# Mutations in a minibinder designed against an Actinomycetaceae amidase family protein

The target is a metal-dependent amidase/aminoacylase/carboxypeptidase family protein from Actinomycetaceae.

Target sequence: MTEEDRMNGAGEEFHEVRRQVVDRLMQIRFMESGHVGASEADRERVWAEFYDAAPEDLQYLFDTVDVLVDWIVAAASVAVQIRDTRGVASMLEREAAIDELADFLEDKAEQLKPGVES

Starting binder sequence: DRREAFAFLIFRLMLLRLRADFVFSLASRLRKPLSDDDVDAVADIVSSTASEVLASRSELVDEFREIISSS

In silico complex, binder last:
Amino acid sequence: MTEEDRMNGAGEEFHEVRRQVVDRLMQIRFMESGHVGASEADRERVWAEFYDAAPEDLQYLFDTVDVLVDWIVAAASVAVQIRDTRGVASMLEREAAIDELADFLEDKAEQLKPGVES
Amino acid sequence: DRREAFAFLIFRLMLLRLRADFVFSLASRLRKPLSDDDVDAVADIVSSTASEVLASRSELVDEFREIISSS
Repeated sequence: MTEEDRMNGAGEEFHEVRRQVVDRLMQIRFMESGHVGASEADRERVWAEFYDAAPEDLQYLFDTVDVLVDWIVAAASVAVQIRDTRGVASMLEREAAIDELADFLEDKAEQLKPGVES
Repeated sequence: DRREAFAFLIFRLMLLRLRADFVFSLASRLRKPLSDDDVDAVADIVSSTASEVLASRSELVDEFREIISSS
């Protein structure tokens, strides 16, 4: 399986996992608040659901974070190059590098957007 | 004990994602006319964020490996 195959649908899948994790964490905080109508069984169920999912969520999040870190390191490499060429490279060369950085960041921002489903 | 460790890792990975989102949001600023100072400021932000995110990933990877190997 190639890296490109892993990236297909990565943004939509990541946001679904994030939504599920946030929902579980919010349910836990709600149960911890002492809310009327919350039972000890409800609290235990919410925690059990969180811990049952945690190993798979962690593996997925680490894999996704590795990709994000690679993207940011690549962006930083271009950014340092742009900074280091100040006063040396032509305006045209600097503008081309800025456009490349902007294209890269915009493409990644688009992949990271939440899906249209709610 | 391990459940708490998993919860901390998940929380910290989510925070790391938020740092990355800020960097990628800078694309729209790069589309506007920029002075050389503005360009260098964005480059500094991207570079410093890369350093912080890389260090955080290394810490979280080590913690994850310890949890797995201690089972």

All structures, and all gains, losses or ties in binding, are computed rather than measured.

## 1. V23E, A27E, R57W

In the binder's first helix, V23 grazes target L105 and A27 rests on target L105 and E106. In the second, R57 pairs with target D66 and touches target V69. With V23E, A27E and R57W, predicted binding deteriorates sharply versus the parent, the starting design. No reliable complex emerges, but placing carboxylates near target L105 and E106 may be costly.

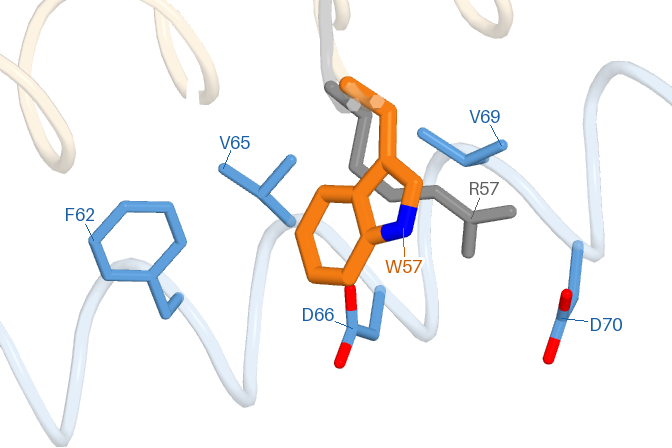
R57W beside target F62, V65, D66, V69 and D70, with the old side chain gray, the new one orange and target residues blue. The close-ups each come from a single predicted structure, whose polar contacts are dashed; a bond that most other predictions lack is treated as absent in the text.

## 2. L16A, D40E

Binder L16 contacts target V65, while D40 lies against target R83 and forms salt bridges with target R86 and R94. If edited by L16A and D40E, the binder is expected to bind less strongly. A16 loses steady contact, and E40 keeps only the bridge to target R86. Either loss could account for the decline.

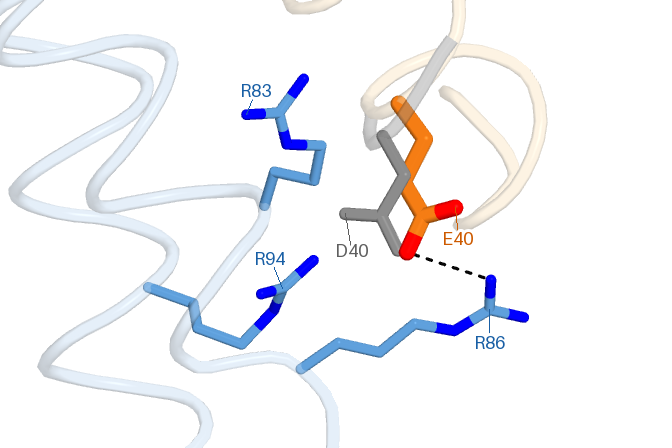
D40E beside target R83, R86 and R94.

## 3. L13E, D37S, R57M

Binder L13 sits among target L61, F62 and V65, while D37 and R57 pair with target R86 and D66, respectively. Swapping in L13E, D37S and R57M is predicted to leave a much weaker binder. The candidate cannot be placed reliably, plausibly because it puts charge into a hydrophobic patch while removing salt bridges.

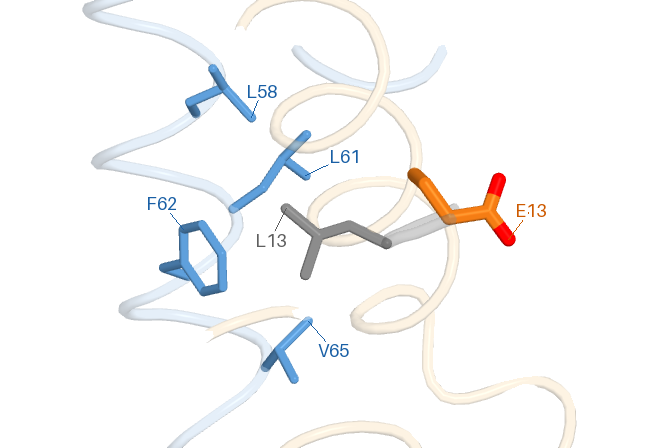
L13E among target L58, L61, F62 and V65.

## 4. L9E, M14F, R31Y

Binder L9 covers target L58 and F62, M14 meets target R18 and L61, and R31 bridges to target D103 and E106. Checked in silico, L9E, M14F and R31Y look like a severe downgrade. The binding mode is unresolved; burying glutamate and losing the arginine's charge pairing are both possible causes.

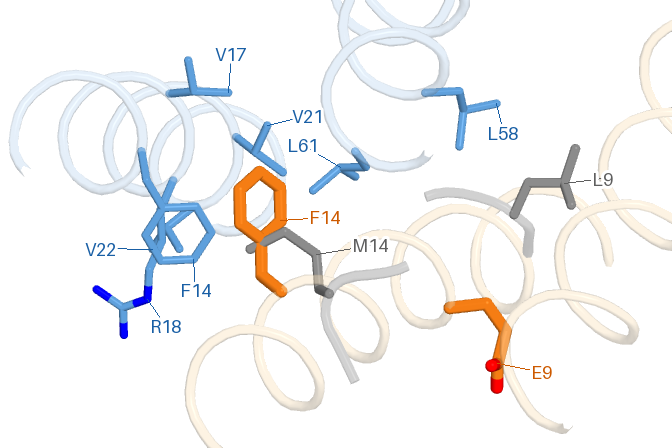
M14F and L9E with target F14, V17, R18, V21, V22, L58 and L61.

## 5. L13I, R57Y, F64L

Binder L13 and F64 share the patch around target F62, and R57 pairs with target D66. Swapped into the parent, L13I, R57Y and F64L leave predicted binding essentially unaltered, and the parent stays. I13 preserves the leucine's contacts, whereas L64 loses target L58. Y57 hydrogen-bonds to target D66 and spreads over target F62, V65 and V69, which may offset the missing salt bridge.

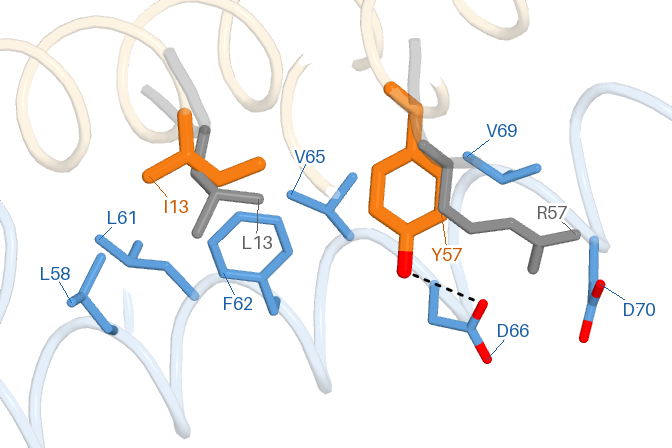
R57Y and L13I with target L58, L61, F62, V65, D66, V69 and D70.

## 6. S28P, V46I

Binder S28, late in the first helix, has no steady target contact; V46, in the second, faces target A75, A76 and A79. With S28P and V46I, predicted binding improves, and this candidate becomes the parent. I46 meets the same alanines, P28 makes no steady contact, and binder V23 gains target I72, although F6 and L9 lose some packing. Isoleucine may fill the space above the small alanines better, but its effect cannot be separated from the proline's.

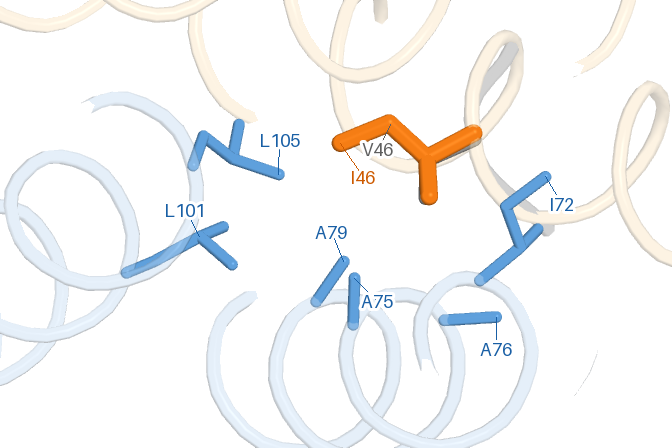
V46I beside target I72, A75, A76, A79, L101 and L105.

## 7. A20V, L60Y, F64I

Binder A20 touches target L68, L60 touches target F62, and F64 spans target L58 and F62. If edited by A20V, L60Y and F64I, the binder is expected to bind about as strongly, so the parent stays. V20 and I64 keep their partners, while Y60 disengages, suggesting that this end of the second helix has some latitude.

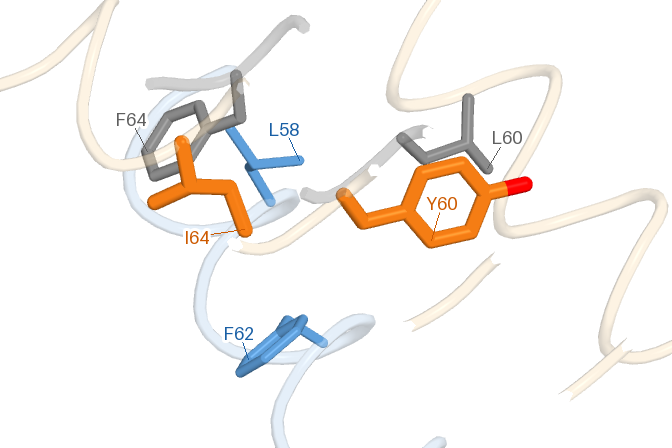
F64I and L60Y with target L58 and F62.

## 8. R3T, F11L

Near the binder's N-terminus, R3 pairs with target E44 and leans on target W47 and Y51; F11 touches target L25. Swapping in R3T and F11L is predicted to leave a comparable binder, and neither is kept. T3 retains the aromatic contacts and hydrogen-bonds to target Y51, perhaps compensating for the lost salt bridge. L11 still reaches target L25.

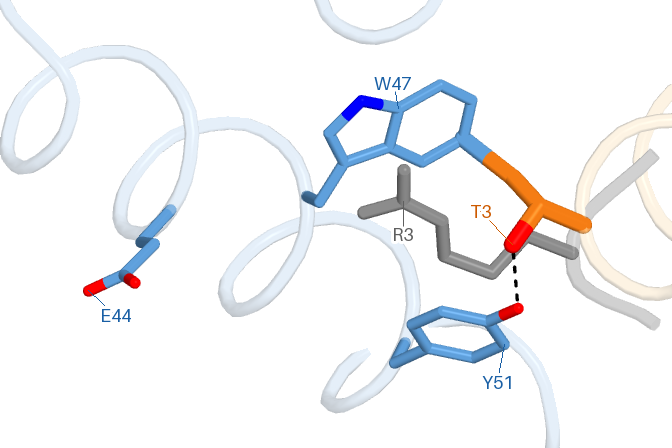
R3T beside target E44, W47 and Y51.

## 9. M14L, A27G, S47A

Binder M14 contacts target F14, R18, V21 and L61, A27 contacts target A102, L105 and E106, and S47 skims target A76 and V80. Checked in silico, M14L, A27G and S47A look like an upgrade and are carried forward. L14 retains target F14 and R18, while G27 and A47 touch the target only lightly. Alanine may suit its nonpolar surroundings better than serine, but the contacts do not explain the gain.

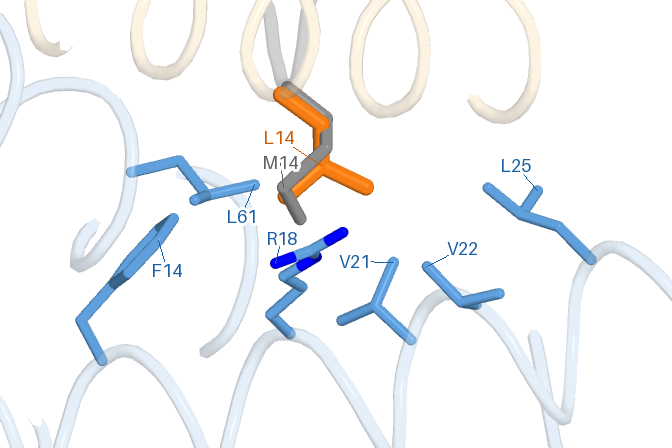
M14L beside target F14, R18, V21, V22, L25 and L61.

## 10. L9R, V23H, A43L

Binder L9 lies on target L58 and F62, V23 brushes target I72 and L105, and A43 faces target A79. Swapped into the parent, L9R, V23H and A43L severely impair predicted binding. No dependable complex is obtained. Arginine may be poorly suited to the hydrophobic patch, and the other larger side chains may crowd the interface.

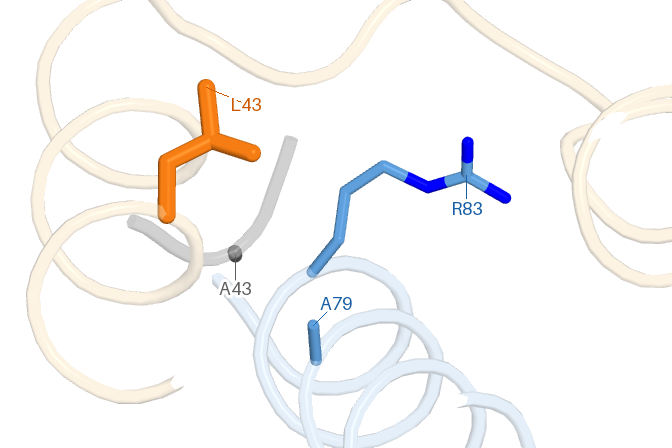
A43L beside target A79 and R83.

## 11. L18Y, F24G, L54E

Binder L18 touches target R18, F24 reaches target W71, I72, L105, K108, A109 and L112, and L54 covers target V69 and V73. With L18Y, F24G and L54E, predicted binding holds roughly steady, and the parent stays. Y18 and G24 make only glancing contact, and E54 keeps target V73. Binder I10, L13 and R17 gain contacts, which may help explain why the well-connected phenylalanine appears dispensable.

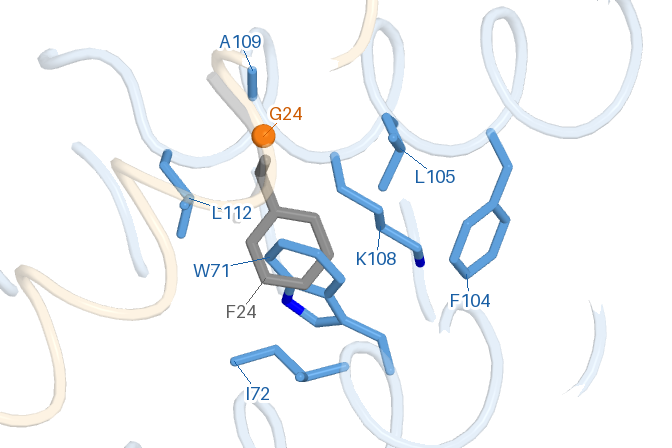
F24G among target W71, I72, F104, L105, K108, A109 and L112.

## 12. L9Y, D44E, R57N

Binder L9 contacts target L58 and F62, while D44 and R57 pair with target R83 and D66, respectively. If edited by L9Y, D44E and R57N, the binder is expected to bind far less strongly. It shifts on the target, and neither Y9 nor N57 holds a steady contact. E44 keeps its salt bridge, so the other two mutations are the likelier causes.

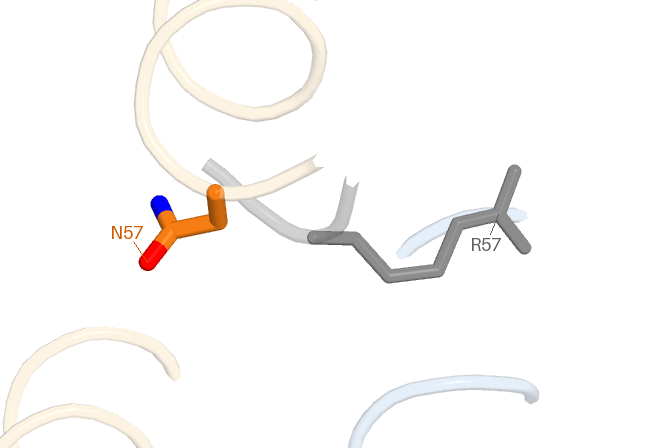
Close-up of the binder's R57N mutation.

## 13. L30V, D36M, R57N

Binder L30 nestles against target I98, L101 and A102, while D36 and R57 pair with target R94 and D66, respectively. Swapping in L30V, D36M and R57N is predicted to leave a much weaker binder. Its placement is uncertain, but a shorter hydrophobic side chain and missing salt bridges could loosen both helices at once.

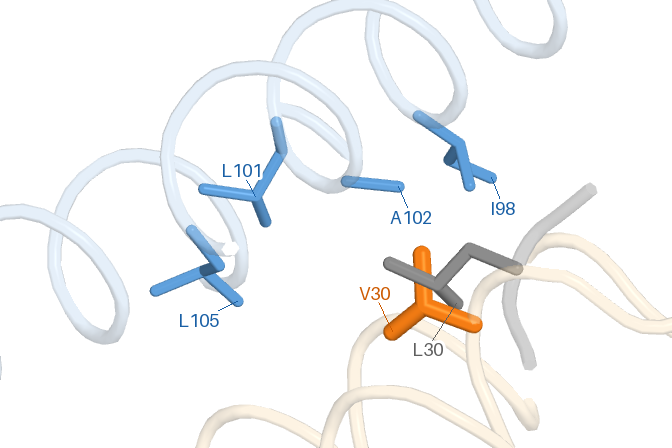
L30V beside target I98, L101, A102 and L105.

## 14. L9I, R17I, F24A

Along the binder's first helix, L9 touches target L58 and F62, R17 contacts target F14 and L68 and hydrogen-bonds to target T64, and F24 lies between target W71 and L112. Checked in silico, L9I, R17I and F24A look like an upgrade, giving a new parent. Both isoleucines preserve the hydrophobic contacts, A24 keeps target K108 and A109, and binder I10, L13 and A20 gain target L61, V65 and W71, respectively. Removing charge and bulk may let the helix seat better, though no single mutation can be credited.

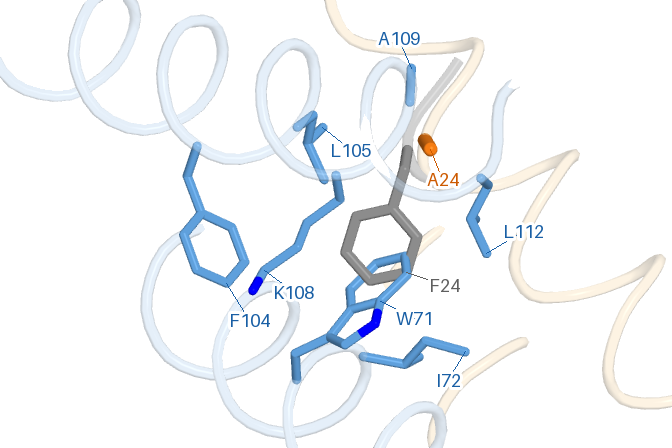
F24A among target W71, I72, F104, L105, K108, A109 and L112.

## 15. L16Q, A24G, D40S

Binder L16 touches target V65, A24 touches target K108 and A109, and D40 bridges to target R86 and R94. Swapped into the parent, L16Q, A24G and D40S greatly impair predicted binding. The binder moves, Q16 and G24 disengage, and S40 only grazes target R86. Glycine at binder position 24 is tolerated in candidate 11, so suspicion falls on positions 16 and 40, which also change together in candidate 2.

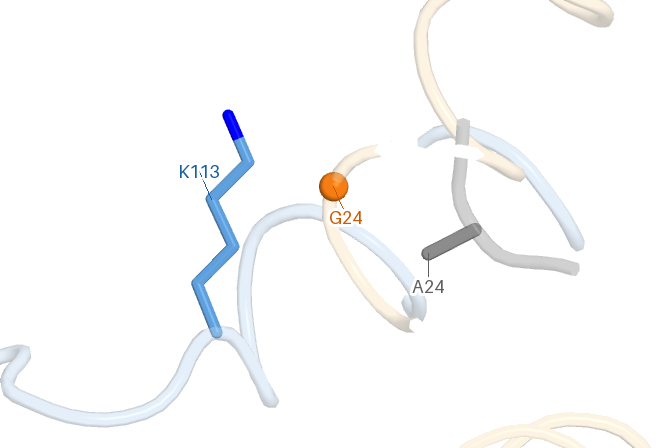
A24G with target K113.

## 16. I17M, A47I

Binder I17 rests on target F14 and L68, and A47 skims target A76 and V80. With I17M and A47I, predicted binding holds about steady, and the parent stays. M17 adds target R18 and T64, and I47 engages target A79, V80 and R83. Losses elsewhere, including the bridge from binder D36 to target R86, may cancel the extra packing.

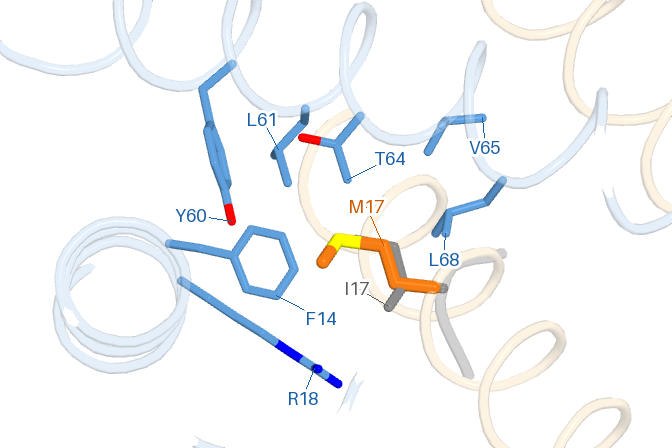
I17M beside target F14, R18, Y60, L61, T64, V65 and L68.

## Final design and target preferences

Candidate 14 is the best overall and is predicted to bind far better than the start. It carries L9I, M14L, R17I, F24A, A27G, S28P, V46I and S47A.

Final binder sequence: DRREAFAFIIFRLLLLILRADFVASLGPRLRKPLSDDDVDAVADIIASTASEVLASRSELVDEFREIISSS

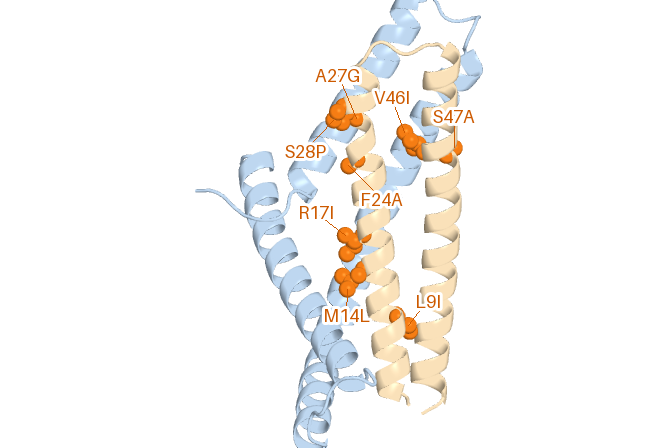
The final complex, with the target pale blue, the binder pale orange and side chains that differ from the start as orange spheres.

The predictions favor an aliphatic face on the binder's first helix: I9, I10, L13 and L16 against target L58, L61, F62 and V65, I17 against target F14 and L68, and L30 against target I98, L101 and A102. Small residues suffice at binder positions 20, 24 and 27. On the second helix, A43 and I46 suit the alanine-rich surface around target A79, and position 64 accepts several hydrophobic side chains against target F62.

Complementary charges flank this core in the modelled complex. Binder D36, D37, D40 and D44 face the cluster of target R83, R86 and R94, binder R31 meets target D99, D103 and E106, and binder R57 meets target D66 and D70. Tyrosine is the only replacement for R57 seen without a predicted loss.

The predictions disfavor charge at binder positions 9 and 13, tyrosine at 9, larger polar residues at 23, and giving up L16 or the flanking salt bridges. Because every candidate combines mutations, these preferences remain inferences.